# Nanobody contacts along the terminal helices of profilin-2

The binder covers a surface of profilin-2, an actin-binding protein from flowering plants (Magnoliopsida), formed by the helices near the two ends of the chain, together with a few loop residues and a tryptophan from a strand. Aromatic and aliphatic side chains lie here among polar ones. All structures and binding outcomes described below are computed predictions, not measured in an experiment.

Target sequence: MSWQSYVDDHLMCEVEGNHLTHAAIFGQDGSVWAQSSAFPQLKPAEIAGINKDFEEAGHLAPTGLFLGGEKYMVVQGEAGAVIRGKKGPGGVTIKKTTQALVFGIYDEPMTGGQCNLVVERLGDYLIESGL

Starting nanobody (VHH): QVQLVETGGGLVQPGGSLRLSCTASGFTVDDYIMNWVRQAPGKGLEWLSRIFPGLDFTKYADSVKGRFTISRDNAKNTLYLQMNSLQPDDTAVYFCARQAPFPSRRGGVFDSWGQGTQVTVSS

Predicted complex (target, then binder):
Amino acid sequence: MSWQSYVDDHLMCEVEGNHLTHAAIFGQDGSVWAQSSAFPQLKPAEIAGINKDFEEAGHLAPTGLFLGGEKYMVVQGEAGAVIRGKKGPGGVTIKKTTQALVFGIYDEPMTGGQCNLVVERLGDYLIESGL
Amino acid sequence: QVQLVETGGGLVQPGGSLRLSCTASGFTVDDYIMNWVRQAPGKGLEWLSRIFPGLDFTKYADSVKGRFTISRDNAKNTLYLQMNSLQPDDTAVYFCARQAPFPSRRGGVFDSWGQGTQVTVSS
Repeated sequence: MSWQSYVDDHLMCEVEGNHLTHAAIFGQDGSVWAQSSAFPQLKPAEIAGINKDFEEAGHLAPTGLFLGGEKYMVVQGEAGAVIRGKKGPGGVTIKKTTQALVFGIYDEPMTGGQCNLVVERLGDYLIESGL
Repeated sequence: QVQLVETGGGLVQPGGSLRLSCTASGFTVDDYIMNWVRQAPGKGLEWLSRIFPGLDFTKYADSVKGRFTISRDNAKNTLYLQMNSLQPDDTAVYFCARQAPFPSRRGGVFDSWGQGTQVTVSS
């Protein structure tokens, strides 16, 4: 998959000595454009919930964000643009572009800020490219 | 080593059609965001169309939307621009361009260009 190098080289890359645990680029319809080897298998309802939260900020906050059945507590995001979740010392950032969803899942020692940086810069690049 | 060679330009009457080809060597076209741009006489560069890696996503400038179609043939490592309903103001040198990979480079910055192929639309 030609998007695989974007995941491998630009999401799973080193950020201040640390790496994401998992990363992926999905179409907003739930199709997988590329993903890291152990990225969770997302259920259709999980994708639908994410898209709904991008449409209606706060949709996921009462129930949580689920990725492959794993629950994340929804934390400060950016309405219509970024969903962020926490699970113990780790978490997730989901960046929406015009056509895609960019996922980064991290654990310690990577910080949420480092995850946000790498996920959102790829998302912004895709938006600037018209994707 | 990276090369892009455009062909298929020529003289065509208004309302006519042409298909431009861009053959790449030194890289795989399906691994990069690829673009068509043109330069009319005495004018700057105008972006026309973009195709994304491994997917059927394409984008077009408003000036060519509905008339031009970007595509690629991965077996031939070749990018195409099908141009229909050509008008005199489509007269230009047409280039294919490879978009620089992110995040080590600015988005939308082209890092490789062909020499171009001339399209002249005239009665």

Numbering is sequential along each chain and follows no antibody scheme. Edits are always in the binder, whose binding loops are CDR1, CDR2 and CDR3. Each mutant is built on and compared with the reference, the best design up to that point. The first reference is the starting nanobody, which the calculation cannot place reliably on the target.

## CDR3 and target H10 and R121

The mutant F102→L ranks higher than the starting design and becomes the reference. The nanobody now has a defined position, with L102 lying against target H10, R121, L122 and Y125 and its backbone hydrogen-bonding to H10. Leucine keeps the hydrophobic character of phenylalanine, and its smaller, more flexible side chain probably fits better between the two helices.

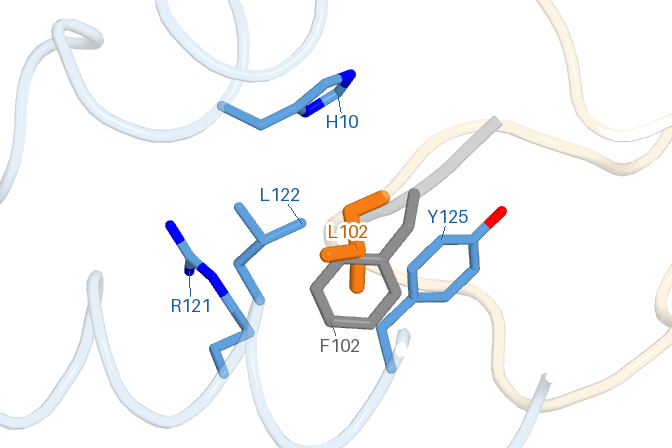
F102→L, with the old side chain in gray, the new one in orange, and target H10, R121, L122 and Y125 in blue. These views use one predicted model apiece and draw its polar contacts as dashes; the text follows the consensus of the predictions, so the two can differ.

At the next position, P103→L ranks lower. The proline rests against target R121, whereas the leucine mutant has no dependable placement. Proline restricts the backbone and may help present L102 to the target.

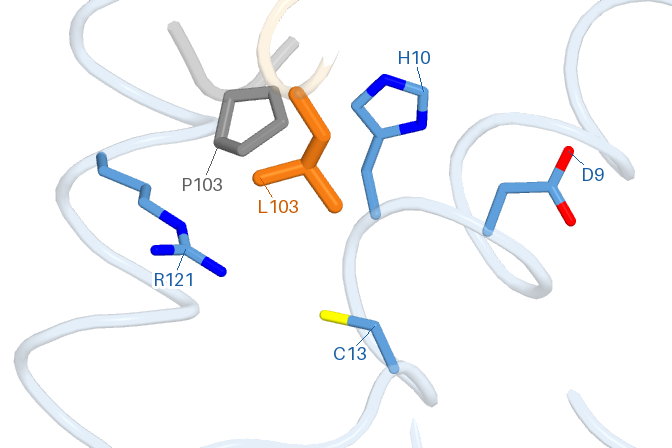
P103→L beside target D9, H10, C13 and R121.

## The three loops and the target's chain ends

G54→P/G107→D is strongly disfavored by the calculation. In the reference, G54 of CDR2 only grazes target S2, as G107 of CDR3 does target E128; after the edits, the binding position is unresolved. Proline may forbid a turn that glycine allows, or aspartate may repel E128, but the two effects cannot be separated.

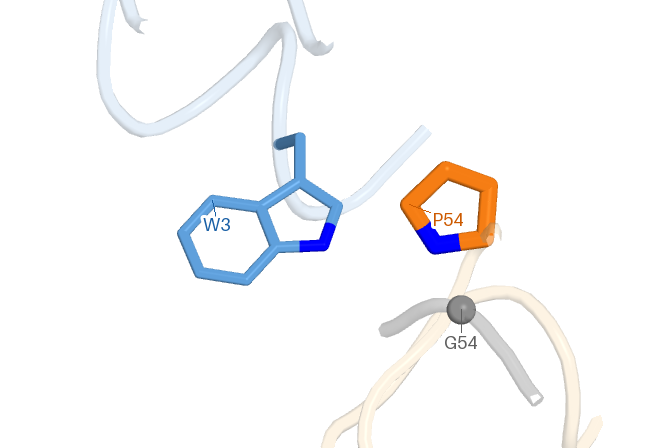
G54→P near target W3.

In CDR1, I33→F ranks far lower. Isoleucine sits against target Y125, and with phenylalanine no reliable complex emerges. Both are hydrophobic, so the size and flat shape of the ring are the likely problem.

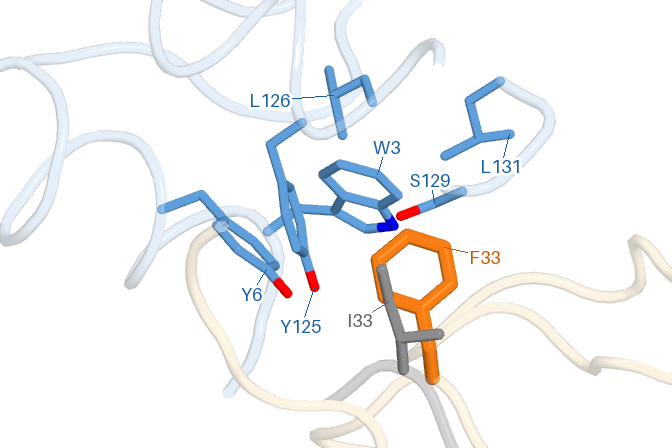
I33→F among target W3, Y6, Y125, L126, S129 and L131.

The calculation disfavors Q99→D/L102→F. Binder Q99 hydrogen-bonds to target S129 and L102 spans both helices, but the mutant cannot be positioned with confidence. Restoring the starting phenylalanine could be enough to explain this, leaving the effect of the shorter, charged aspartate unclear.

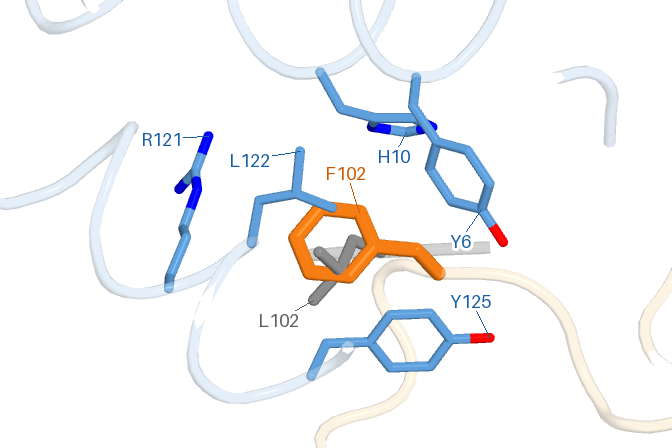
L102→F with target Y6, H10, R121, L122 and Y125.

F52→L/Q99→E/G107→R ranks far below the reference. The F52 ring in CDR2 covers target W3, S129, G130 and L131, binder Q99 bonds to S129, and G107 skims target E128. The mutant has no settled arrangement. Leucine offers less surface than the ring, glutamate lacks the amide's hydrogen-bond donor, and arginine adds bulk, so any of the three may contribute.

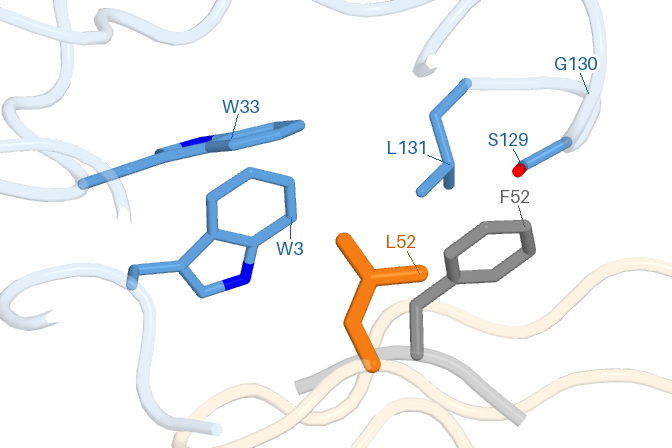
F52→L with target W3, W33, S129, G130 and L131.

With P101→G, the design ranks much lower. The proline contacts target H10, and the glycine mutant has no clear docking position. Glycine removes the ring and loosens the backbone next to L102, both plausible costs.

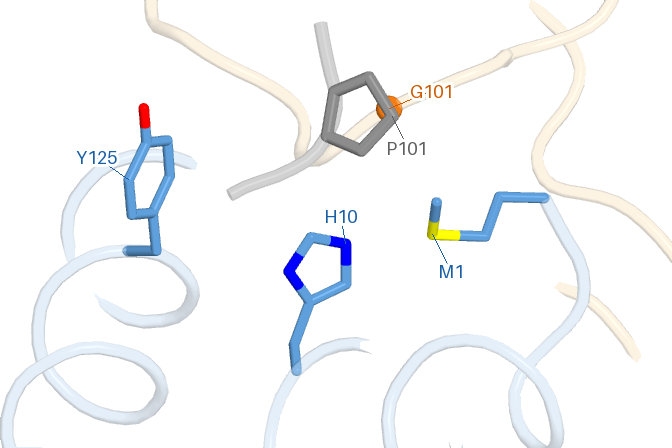
P101→G near target M1, H10 and Y125.

The pair K59→S/R106→H is heavily disfavored. K59 lies against target G130 and R106 lightly brushes target E128, while the mutant's placement is uncertain. Both edits shorten a long, positive side chain, perhaps sacrificing reach or attraction to the acidic E128, though neither is tested alone.

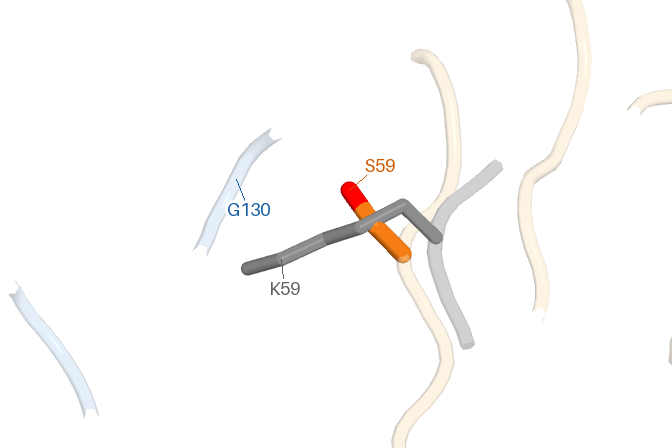
K59→S beside target G130.

## CDR1 and target S2

D31→G ranks far higher and joins L102 in the reference. Like the aspartate, G31 makes only glancing contact with target S2, S5 and Y6. The differences lie elsewhere: the backbone of binder I33 gains a hydrogen bond to target Y6, and binder F57 loses contact with target Q99. Removing the charged side chain, or freeing the backbone, may let CDR1 settle better against the N-terminal helix.

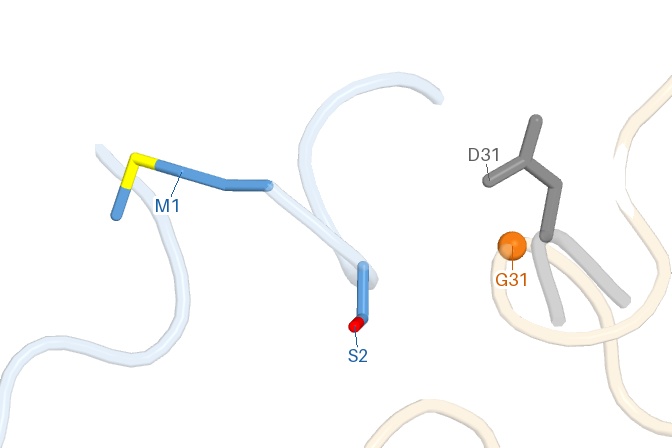
D31→G near target M1 and S2.

Against this reference, D30→P/F57→V ranks much lower. D30 hydrogen-bonds to target S2 and F57 leans on target L131; the mutant yields no trustworthy complex. Proline cannot supply aspartate's polar side chain, and valine may be too short to replace the ring.

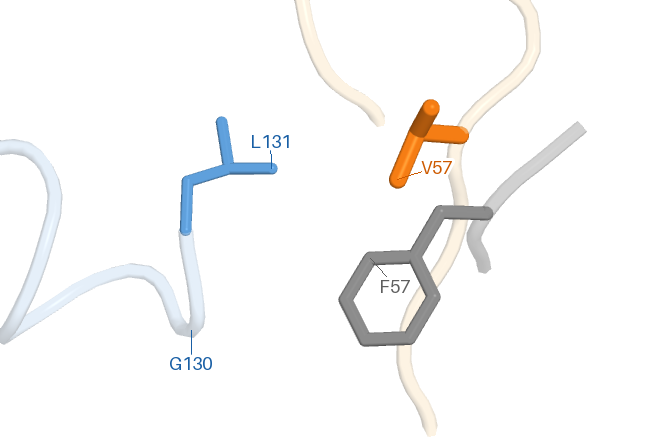
F57→V beside target G130 and L131.

The single edit D30→M is strongly disfavored. The hydrogen bond to target S2 gives way to a marginal contact, and the bond from binder I33 to target Y6 disappears, although binder L55 gains contact with target W3. Aspartate appears to steady CDR1 in this reference in a way that nonpolar methionine does not.

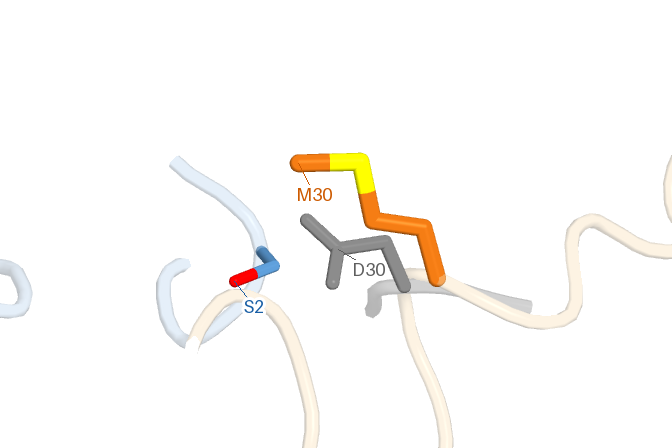
D30→M next to target S2.

G31→D/I33→F/Q99→D ranks far lower. In the reference, G31 skirts target S2, S5 and Y6, I33 bonds to target Y6 and touches Y125, and binder Q99 hydrogen-bonds to target Y125 and S129. The mutant cannot be placed reliably. It reverses a favorable edit and repeats an unfavorable one, so the result again says little about D99 itself.

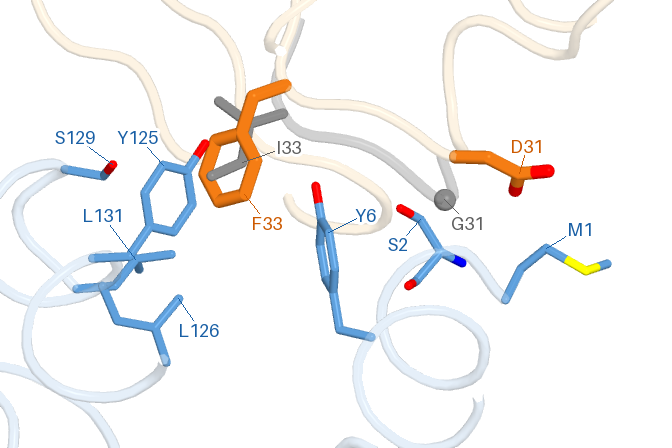
I33→F and G31→D with target M1, S2, Y6, Y125, L126, S129 and L131.

## CDR2 and target W3, W33 and L131

The calculation favors L55→P/F57→I, and both edits pass into the reference. P55 keeps leucine's contact with target W33, while I57 reaches target W33 and Q99 as well as L131, the partner of F57. New hydrogen bonds join the binder's G54 backbone to target W3 and binder K59 to the backbone of target G130. In exchange, D30 loses its bond to target S2 and I33 its contact with target Y125. A stiffer turn and a branched side chain may together seat CDR2 better, but neither edit can be credited alone.

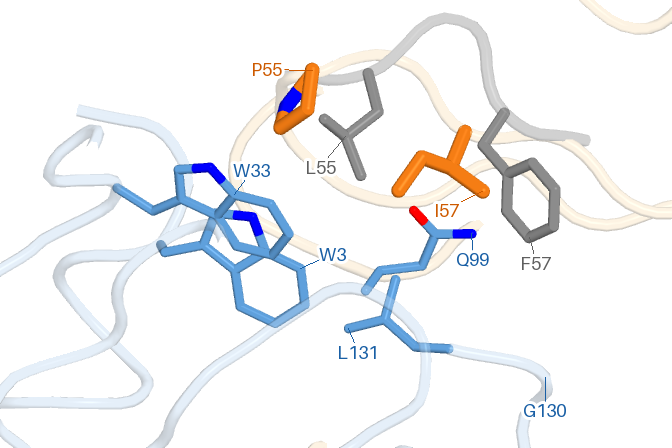
F57→I and L55→P with target W3, W33, Q99, G130 and L131.

P53→V/P55→V/L102→I ranks far lower. In the reference, P53 lies against target S2 and W3 with a backbone hydrogen bond to W3, P55 meets target W33, and L102 contacts target H10, R121 and L122. The mutant's binding geometry is undetermined. All three replacements are hydrophobic, which points to shape: two backbone-constraining rings are gone, and isoleucine branches closer to the backbone than leucine.

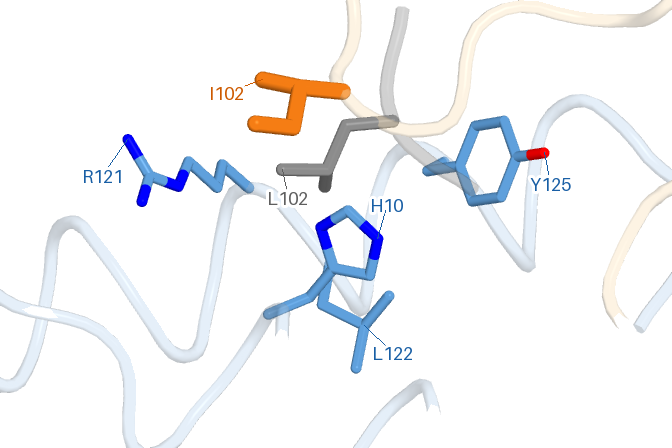
L102→I among target H10, R121, L122 and Y125.

F52→T is disfavored by a wide margin. Threonine still touches target W3 and L131 but gives up the ring's contacts with S129 and G130. Binder K59 also loses both its hydrogen bond and its packing at target G130, and L102 parts from target R121, while I33 gains contact with target W3. The large ring seems to organize the interface beyond its immediate neighbors.

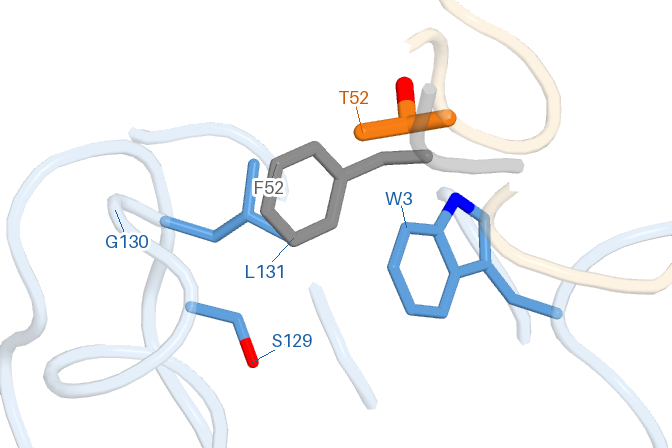
F52→T with target W3, S129, G130 and L131.

The mutant I33→L/P55→L ranks much lower. I33 rests on target Y6 in this reference and P55 on target W33, and with two leucines no convincing placement is found. Earlier references dock with L55, which casts suspicion on the altered branching at position 33, although proline may matter more now that I57 is present.

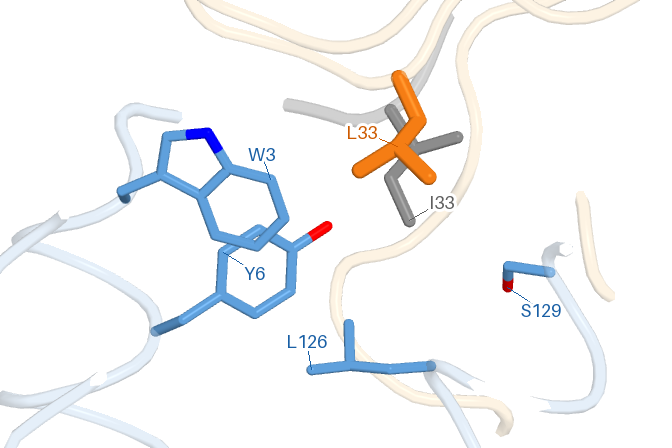
I33→L near target W3, Y6, L126 and S129.

## CDR3 and target Y125

A100→R/G107→E/G108→S ranks higher, and all three edits are kept. R100 makes the same backbone hydrogen bond to target Y125 as alanine, and positions 107 and 108 have no persistent target contact before or after. The edited residues' own contacts therefore do not explain the gain. Binder I33 and L102 both regain contact with target Y125, suggesting an indirect effect on loop shape.

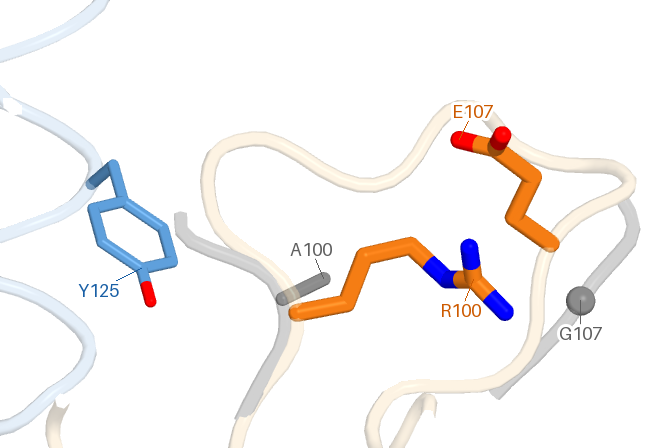
A100→R and G107→E with target Y125.

## The assembled interface

This last mutant is the best design overall. It carries D31→G/L55→P/F57→I/A100→R/F102→L/G107→E/G108→S, ranks far higher than the starting nanobody, and has a confidently predicted interface.

Final sequence: QVQLVETGGGLVQPGGSLRLSCTASGFTVDGYIMNWVRQAPGKGLEWLSRIFPGPDITKYADSVKGRFTISRDNAKNTLYLQMNSLQPDDTAVYFCARQRPLPSRRESVFDSWGQGTQVTVSS

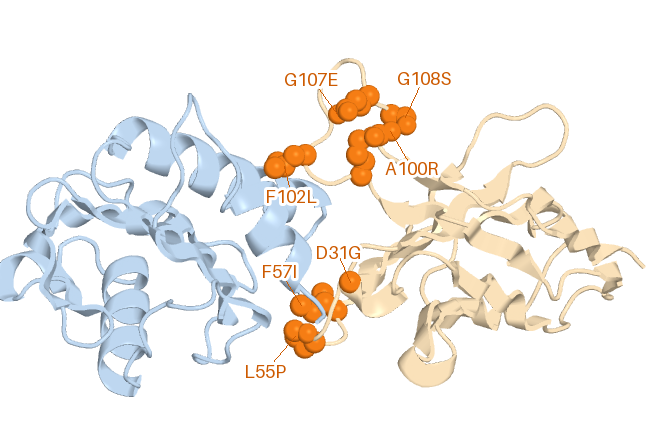
The final complex, with the target in pale blue, the binder in pale orange, and side chains that differ from the start as orange spheres.

Across the two helices, the predictions favor compact hydrophobic side chains of specific shape. These are leucine at binder position 102, against target H10, R121, L122 and Y125, prolines on either side of it, and isoleucine at 33, against Y125. Hydrogen bonds surround this patch, running from binder Q99 to target Y125 and S129, from the backbone at 100 to target Y125, and from the backbone at 33 to target Y6. Nearby, glycine is preferred to aspartate at 31.

Around target W3 and the C-terminus, the predictions favor an aromatic ring at binder position 52. The best design supports it with prolines at 53 and 55 against the target's tryptophans W3 and W33, isoleucine at 57, and the long, basic R50 and K59, which hydrogen-bond to the target backbone at S129 and G130. The side chains at 53, 55, 57, 59 and 99 are varied only in combinations, and R50 not at all, so these preferences are less certain.

The calculation argues against phenylalanine at 33 or 102, threonine at 52, methionine at 30, and giving up the proline at 101 or 103. Better predicted binding on this surface appears to depend on side-chain fit and loop shape more than on added hydrophobic bulk.